Student: The target is a CMP/dCMP-type deaminase domain-containing protein from Scenedesmaceae.

Target sequence: MHPQFRSKVMFACFTAETSFSFASAGDHTDTPSCCAERNLLAAWVARASRAGVPRHQVVHWVRRKAGGSITVWRHLADGSLGVSVPCVVCKAALARFDLRVTCMVAPGQWYCGRLTEPGAPTAKATSAQRRFKFKS

Starting minibinder: SELRLLVRYIKIIIIFVVLGSERAKRRLRRIWRYENRELFLRAIEIVEKNSPGVRERALRVVSQ

This is the structural model for those sequences.
């Protein structure tokens, strides 16, 4: 197993760009966000702000930089690729940016499209998100 | 870093597997001709584990 894939790690990249981000439980114990997709979007929203993009244009600007598409994949403990369907929170964020998503829905089976369209894979809550619901 | 490049290659291979576009093929050829061929082969093996046939497809493209 390659050392950098010892734990389950998700990566998200704009399909047109080489940037990426990832999430792990340790990275976000004190914050609500722990998903690679949202970390990537937040980073590019910050870039839009630094570039002087007006607030009402940020979503469109980020979408243009992404080329309308994000690729999400997940490494399993054995180094192989696993199911990478965005969670319910990330699905909502990606829909706000009107992004197409490339993700694995079953071993060797990929989906490419908007997560709000017919035929899209069903988003699931993460274990952390389910724990929050049980506290209420 | 080598990790960043490996991740980039994995992304490019995933896009090739899903789309198979001429743009995706050109990206594979550029890596094969001008970039880190050994690391690219490692990335192919990672994707091959879950997408049988990707090695054959990718190597066919870069040999043309």
């Amino acid at each position: 197993m390659h050392p950098q894939f010892r734990s389950k790690v998700m990566f998200a990249c704009f399909t047109a760009e080489t940037s990426f981000s990832f999430a792990s439980a340790g990275d976000h114990t004190d914050t609500p966000s722990c998903c690679a997709e949202r970390n990537l979007l937040a980073a590019w929203v910050a870039r839009a702000s630094r570039a002087g993009v007006p607030r009402h244009q940020v979503v469109h600007w980020v979408r243009r930089k992404a080329g309308g598409s994000i690729t999400v994949w997940r490494h399993l403990a054995d180094g192989s690729l696993g199911v990478s369907v965005p969670c319910v929170v990330c699905k909502a964020a990606l829909a706000r940016f009107d992004l197409r998503v490339t993700c694995m829905v079953a071993p060797g089976q990929w989906y490419c499209g908007r997560l709000t369209e017919p035929g899209a894979p069903t988003a699931k809550a993460t274990s952390a998100q389910r724990r929050f619901k049980f506290k209420s | 870093s080598e990790l960043r490049l490996l991740v980039r290659y994995i992304k490019i291979i995933i896009i090739f597997v899903v789309l198979g576009s001429e743009r995706a093929k050109r990206r594979l050829r550029r890596i094969w001709r001008y970039e880190n061929r050994e690391l690219f082969l490692r990335a192919i093996e990672i994707v091959e584990k879950n997408s049988p046939g990707v090695r054959e497809r990718a190597l066919r493209v870069v040999s043309q």

Tutor: All structures and binding outcomes here are computed predictions, not measurements.

Student: The first round changes the binder by L5D+V7P+K11A. What happens?

Tutor: Predicted binding is much stronger, and this becomes the baseline. All three changes lie in helix 1. Binder K11 lay against target C13, T71 and W73 and hydrogen-bonded to the backbone of F14 and E17; alanine keeps only W73. P7 retains target F11 but gives up F20 and W73, while position 5 stays off the interface. Binder K49 also gains a salt bridge to target D78. Removing a charge from a largely nonpolar patch may help, but no single change can be credited.

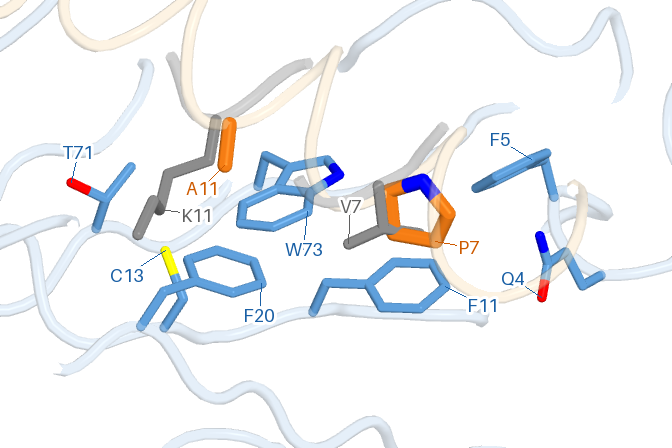
Binder changes K11A and V7P near target F11, C13, F20 and W73, with old side chains gray, new ones orange and target residues blue. The close-ups each come from a single predicted structure, whose polar contacts are dashed; the text follows the consensus of the predictions, so the two can differ.

Student: What about N50I?

Tutor: It brings a large predicted loss. Binder N50, in helix 3, hydrogen-bonds to the backbone of target L81. Isoleucine still touches target L81 and M104, but its side chain cannot make that bond, and the binder's K49 salt bridge disappears too. Those polar losses may matter in this baseline.

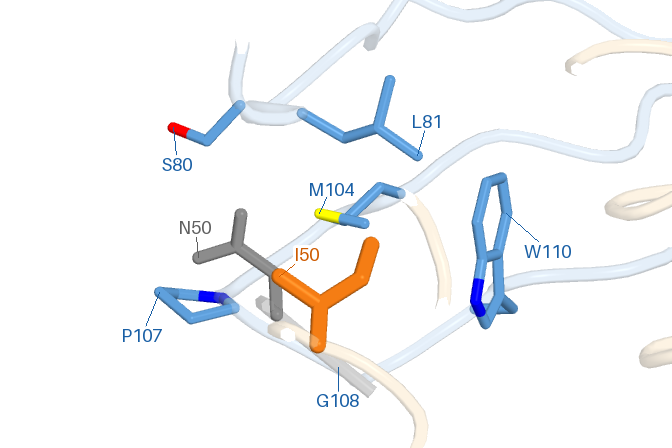
Binder change N50I beside target L81 and M104.

Student: How does P7R+R8Y+K49I fare?

Tutor: It underperforms badly in silico. Binder R7 reaches target F22 as well as F11, and Y8 rests on target F20 as arginine did. I49 keeps target S80 but cannot pair with D78. A charge among aromatic rings and a missing salt bridge are both plausible costs.

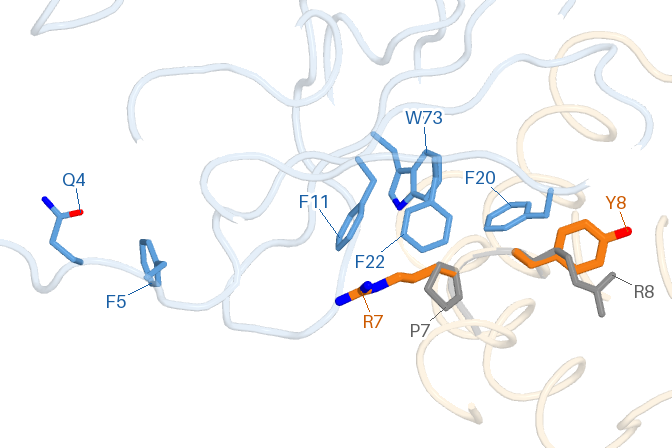
Binder changes P7R and R8Y with target F11, F20 and F22.

Student: And I10R+V17I+N50T?

Tutor: The modelled interaction gets much weaker, and the binder cannot be placed reliably, so only the old contacts offer clues. Binder I10 leaned on target W73, N50 bonded to the target's L81 backbone, and V17 had no stable partner. Arginine may suit the tryptophan ring poorly, and threonine may be too short for the bond.

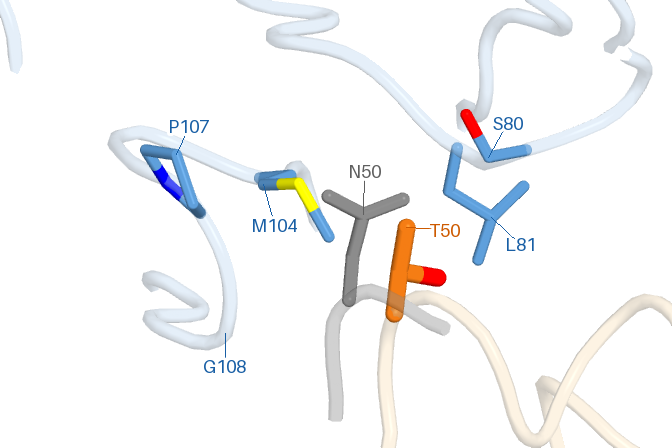
Binder change N50T near target S80, L81 and M104.

Student: What comes of R4Y+K49R+S51A?

Tutor: Predicted binding is weaker. Binder position 4, previously unengaged, now meets target F22 and bonds to the F20 backbone. R49 trades the salt bridge to target D78 for a backbone hydrogen bond, and loop residue 51 loses its faint touch on target W110. Other contacts appear elsewhere, so the contacts do not readily explain the loss.

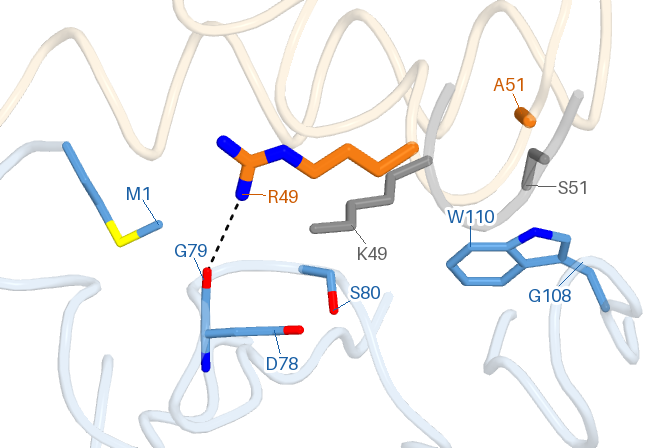
Binder changes K49R and S51A with target D78, S80 and W110.

Student: What does I15Q do?

Tutor: It gives a predicted gain and joins the baseline. In helix 1, isoleucine sat against target T15; glutamine lightly brushes F14, T15 and T71. An amide may suit this threonine-lined edge better than a hydrocarbon. Meanwhile, binder P7 picks up target F22, binder I14 picks up target T71, and binder K49 switches from its salt bridge to target D78's backbone.

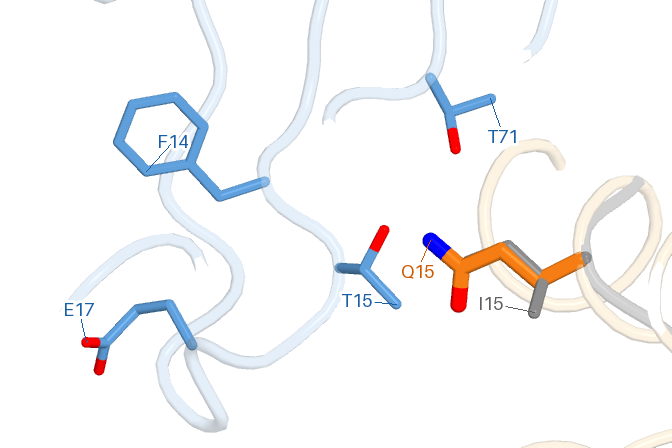
Binder change I15Q beside target F14, T15 and T71.

Student: How about L3F+I14V+I46V?

Tutor: The predicted loss is large. Binder I14, in helix 1, spanned target T71, W73, L81 and W110, and the shorter valine loses W73 and L81. Binder V46 still meets target L81, and F3 only grazes target Q4 and F22. Underfilling the space at 14 is a likely cause, though this round does not isolate it.

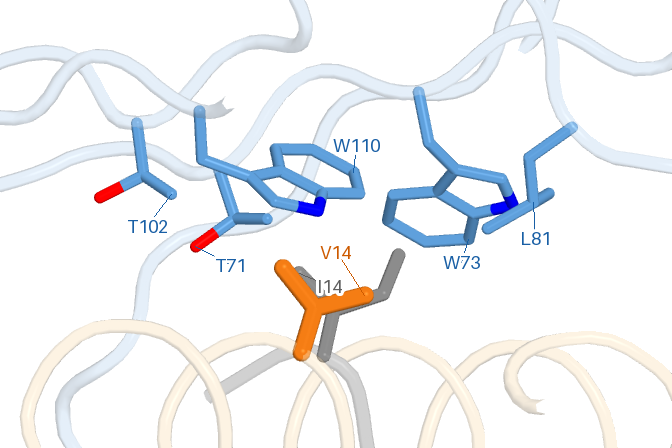
Binder change I14V among target T71, W73, L81 and W110.

Student: What happens with I14L+V18S+S51I?

Tutor: Predicted binding is far weaker, with no dependable bound arrangement. All three original residues touched target W110, binder S51 only faintly, and V18 also met target T102. Leucine branches differently from isoleucine and serine offers little nonpolar surface, so the fit around that tryptophan may suffer.

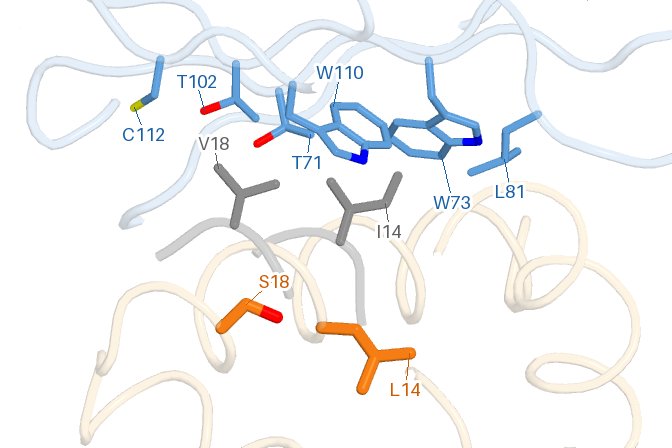
Binder changes I14L and V18S, overlaid on the baseline pose, near target W73, T102 and W110.

Student: And A24V?

Tutor: Predicted binding is essentially unchanged, so the baseline keeps alanine. Neither side chain at this helix 2 position holds a contact with the target, which probably explains the indifference.

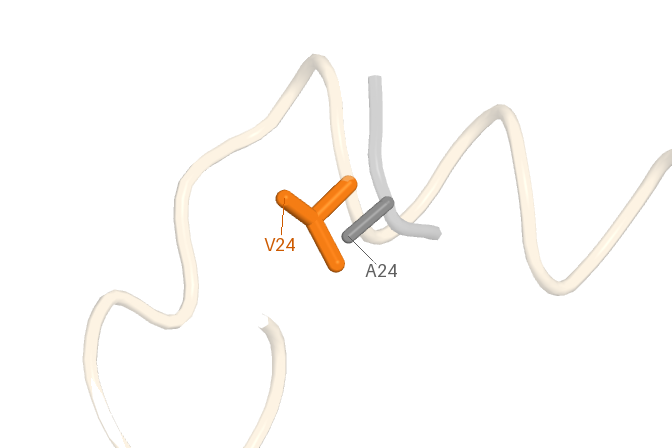
Binder change A24V, with no target residue close enough to draw.

Student: What is the result for V18I?

Tutor: The modelled interaction gets much weaker. Isoleucine meets the same target residues as valine, T102 and W110, while further along helix 1, binder P7 loses target F22. The local contacts do not explain such a drop. Perhaps the site is already full, and an extra carbon displaces the helix.

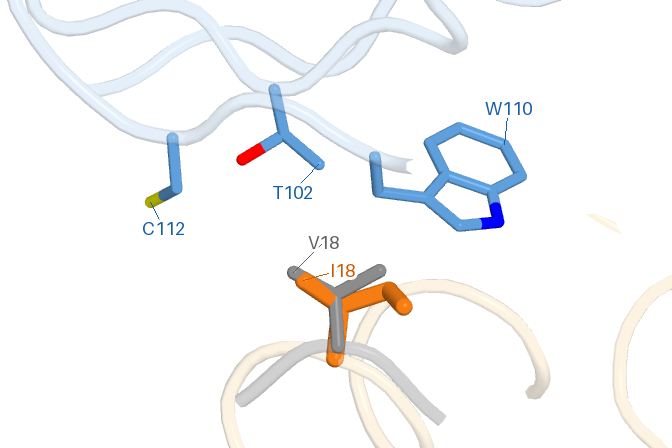
Binder change V18I beside target T102, W110 and C112.

Student: How does L3I+P7A+I12V compare?

Tutor: It performs about the same in silico and is not kept. Binder I3 gains target H2, Q4 and F5, A7 exchanges target F11 for W73, and V12 loses target F20. Gains and losses along helix 1 may cancel.

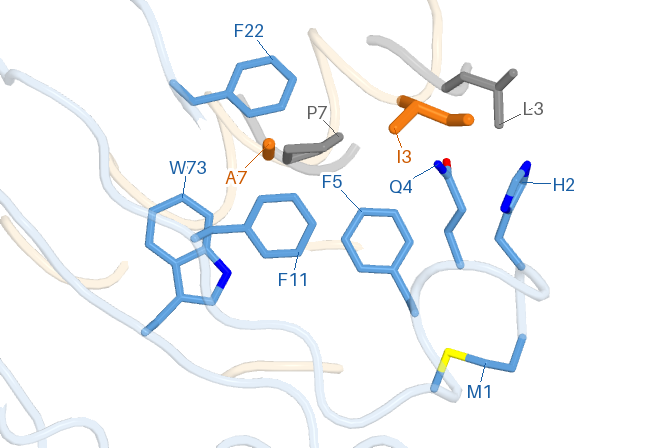
Binder changes P7A and L3I with target H2, Q4, F5, F11, F22 and W73.

Student: What about I10Y+A11I+I14L?

Tutor: It underperforms heavily in silico, leaving the binder's placement uncertain. Binder I10, A11 and I14 all lay against target W73. Enlarging two and reshaping the third could crowd that ring, although their effects cannot be separated.

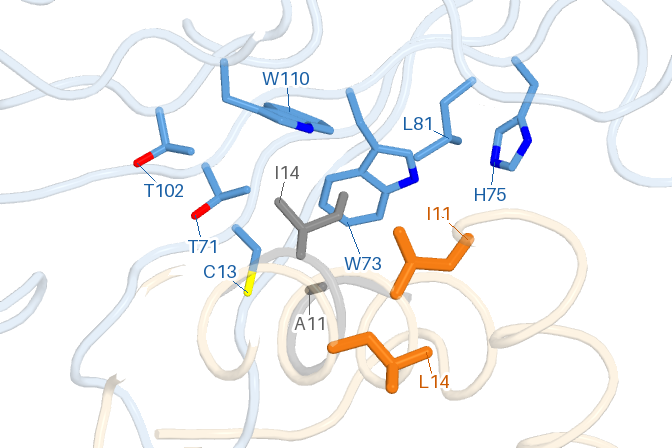
Binder changes I14L and A11I, overlaid on the baseline pose, near target C13, W73 and W110.

Student: And R8M+K49S+N50Y?

Tutor: That is a large predicted loss, with no trustworthy model of the complex. Binder R8 rested on target F20, while K49 and N50 bonded to the backbone of target D78 and L81. Replacing both neighbors at once may release helix 3 from that target loop.

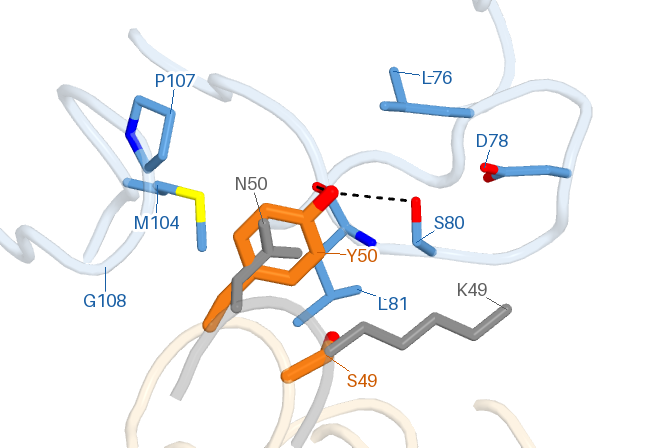
Binder changes N50Y and K49S near target D78, S80, L81 and M104.

Student: What does L3F+P7Y+R27L give?

Tutor: Much weaker predicted binding, and no settled pose. Binder L3 had no lasting contact, but P7 nestled against target F11 and F22, where tyrosine may be too bulky. Binder R27, in helix 2, bonded to target T15's backbone, which a leucine side chain cannot do.

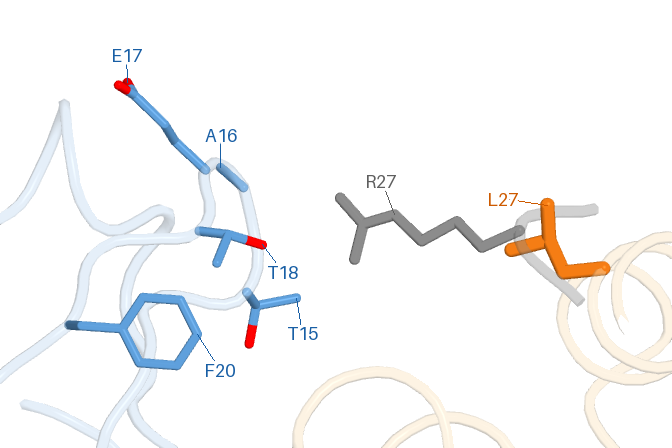
Binder change R27L near target T15, A16 and E17.

Student: How does Q15H+R27T+K49L turn out?

Tutor: The modelled interaction gets far weaker, and its geometry is unclear. Binder Q15 skimmed target F14, T15 and T71, while R27 and K49 reached the backbone of target T15 and D78. Threonine is much shorter than arginine and leucine has no side-chain donor, so both hydrogen bonds are plausibly lost.

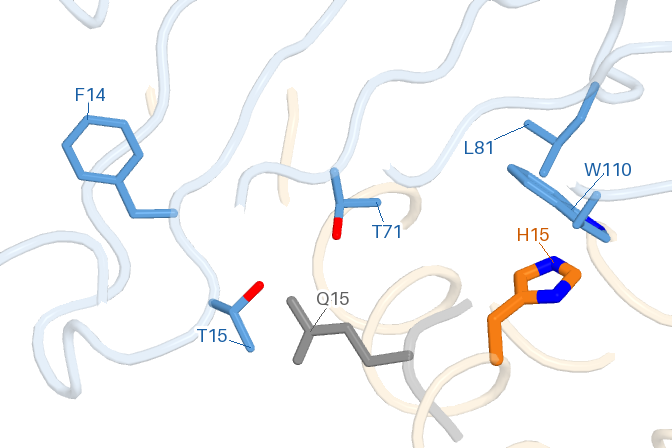
Binder change Q15H, overlaid on the baseline pose, beside target F14, T15 and T71.

Student: What about P7V+S51E+V54L?

Tutor: It outperforms the baseline in silico and replaces it. The restored binder V7 keeps target F11 and F22 and adds F20 and W73. Binder E51 hydrogen-bonds to target W110, which serine hardly reached, and position 54, in helix 4, stays off the interface. Binder L3 and R4 also engage target F5 and F20, respectively. Valine suits an aromatic cluster and glutamate can accept a bond from tryptophan's NH, so either could contribute.

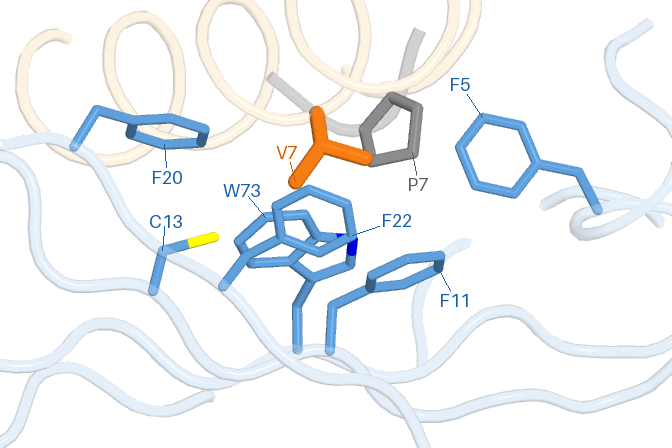
Binder change P7V among target F11, F20, F22 and W73.

Student: And N50Y alone?

Tutor: Predicted binding stays about level, so asparagine remains. Tyrosine gives up target L81 and M104, including the backbone bond, and lies against P107 and G108. Binder I46 regains target L81, and K49 regains its salt bridge to target D78. The N50 bond thus seems dispensable when other contacts compensate, which may distinguish this from N50I, though the baselines differ.

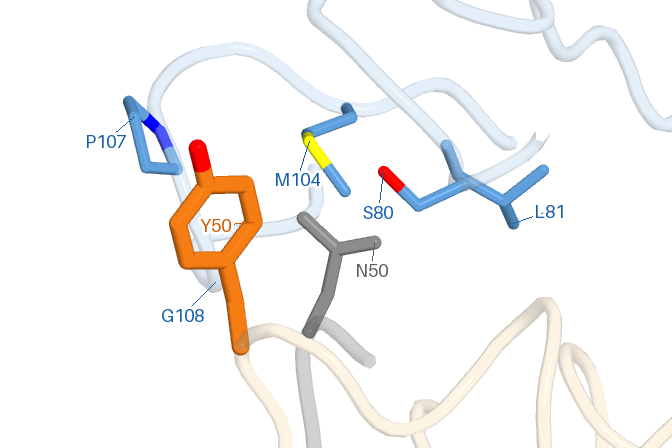
Binder change N50Y with target L81, M104, P107 and G108.

Student: Which design is best overall?

Tutor: The one carrying L5D+K11A+I15Q+S51E+V54L, with valine back at position 7. Its predicted binding is much stronger than the starting design's, and its interface is modelled confidently.

Final sequence: SELRDLVRYIAIIIQFVVLGSERAKRRLRRIWRYENRELFLRAIEIVEKNEPGLRERALRVVSQ

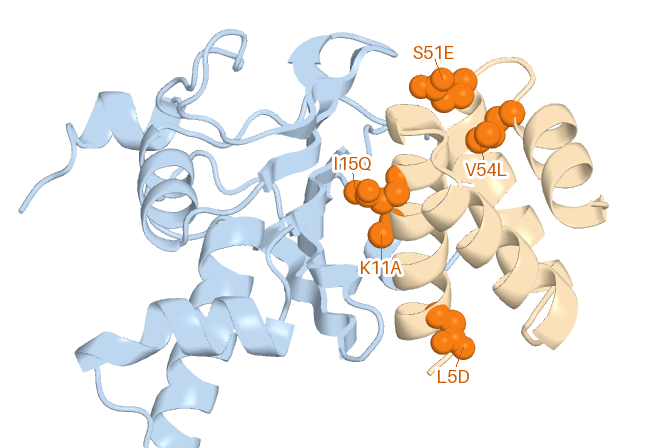
The whole final complex, with the target pale blue, the binder pale orange and side chains that differ from the start as orange spheres.

Student: What does this target want from a binder?

Tutor: The predictions favor compact nonpolar side chains along helix 1: V7 among target F11, F20, F22 and W73, I10 and a small A11 against target W73, and I14 and V18 against target W110. Size appears critical at 18, where even isoleucine brings a large predicted loss.

Around that core, they favor polar partners. In the final model, binder Q15 bonds to target T71 and T102, R23 pairs with target E17, and E51 bonds to target W110. Binder R4, R27, K49 and N50 reach the target backbone at F20, T15, D78 and L81, respectively.

They disfavor isoleucine at binder position 50, though tyrosine is tolerated. On the less certain evidence of combined changes, they also argue against bulky or charged residues at 7, 10 and 11, shortening or reshaping I14, and removing the long, positively charged side chains at 27 and 49.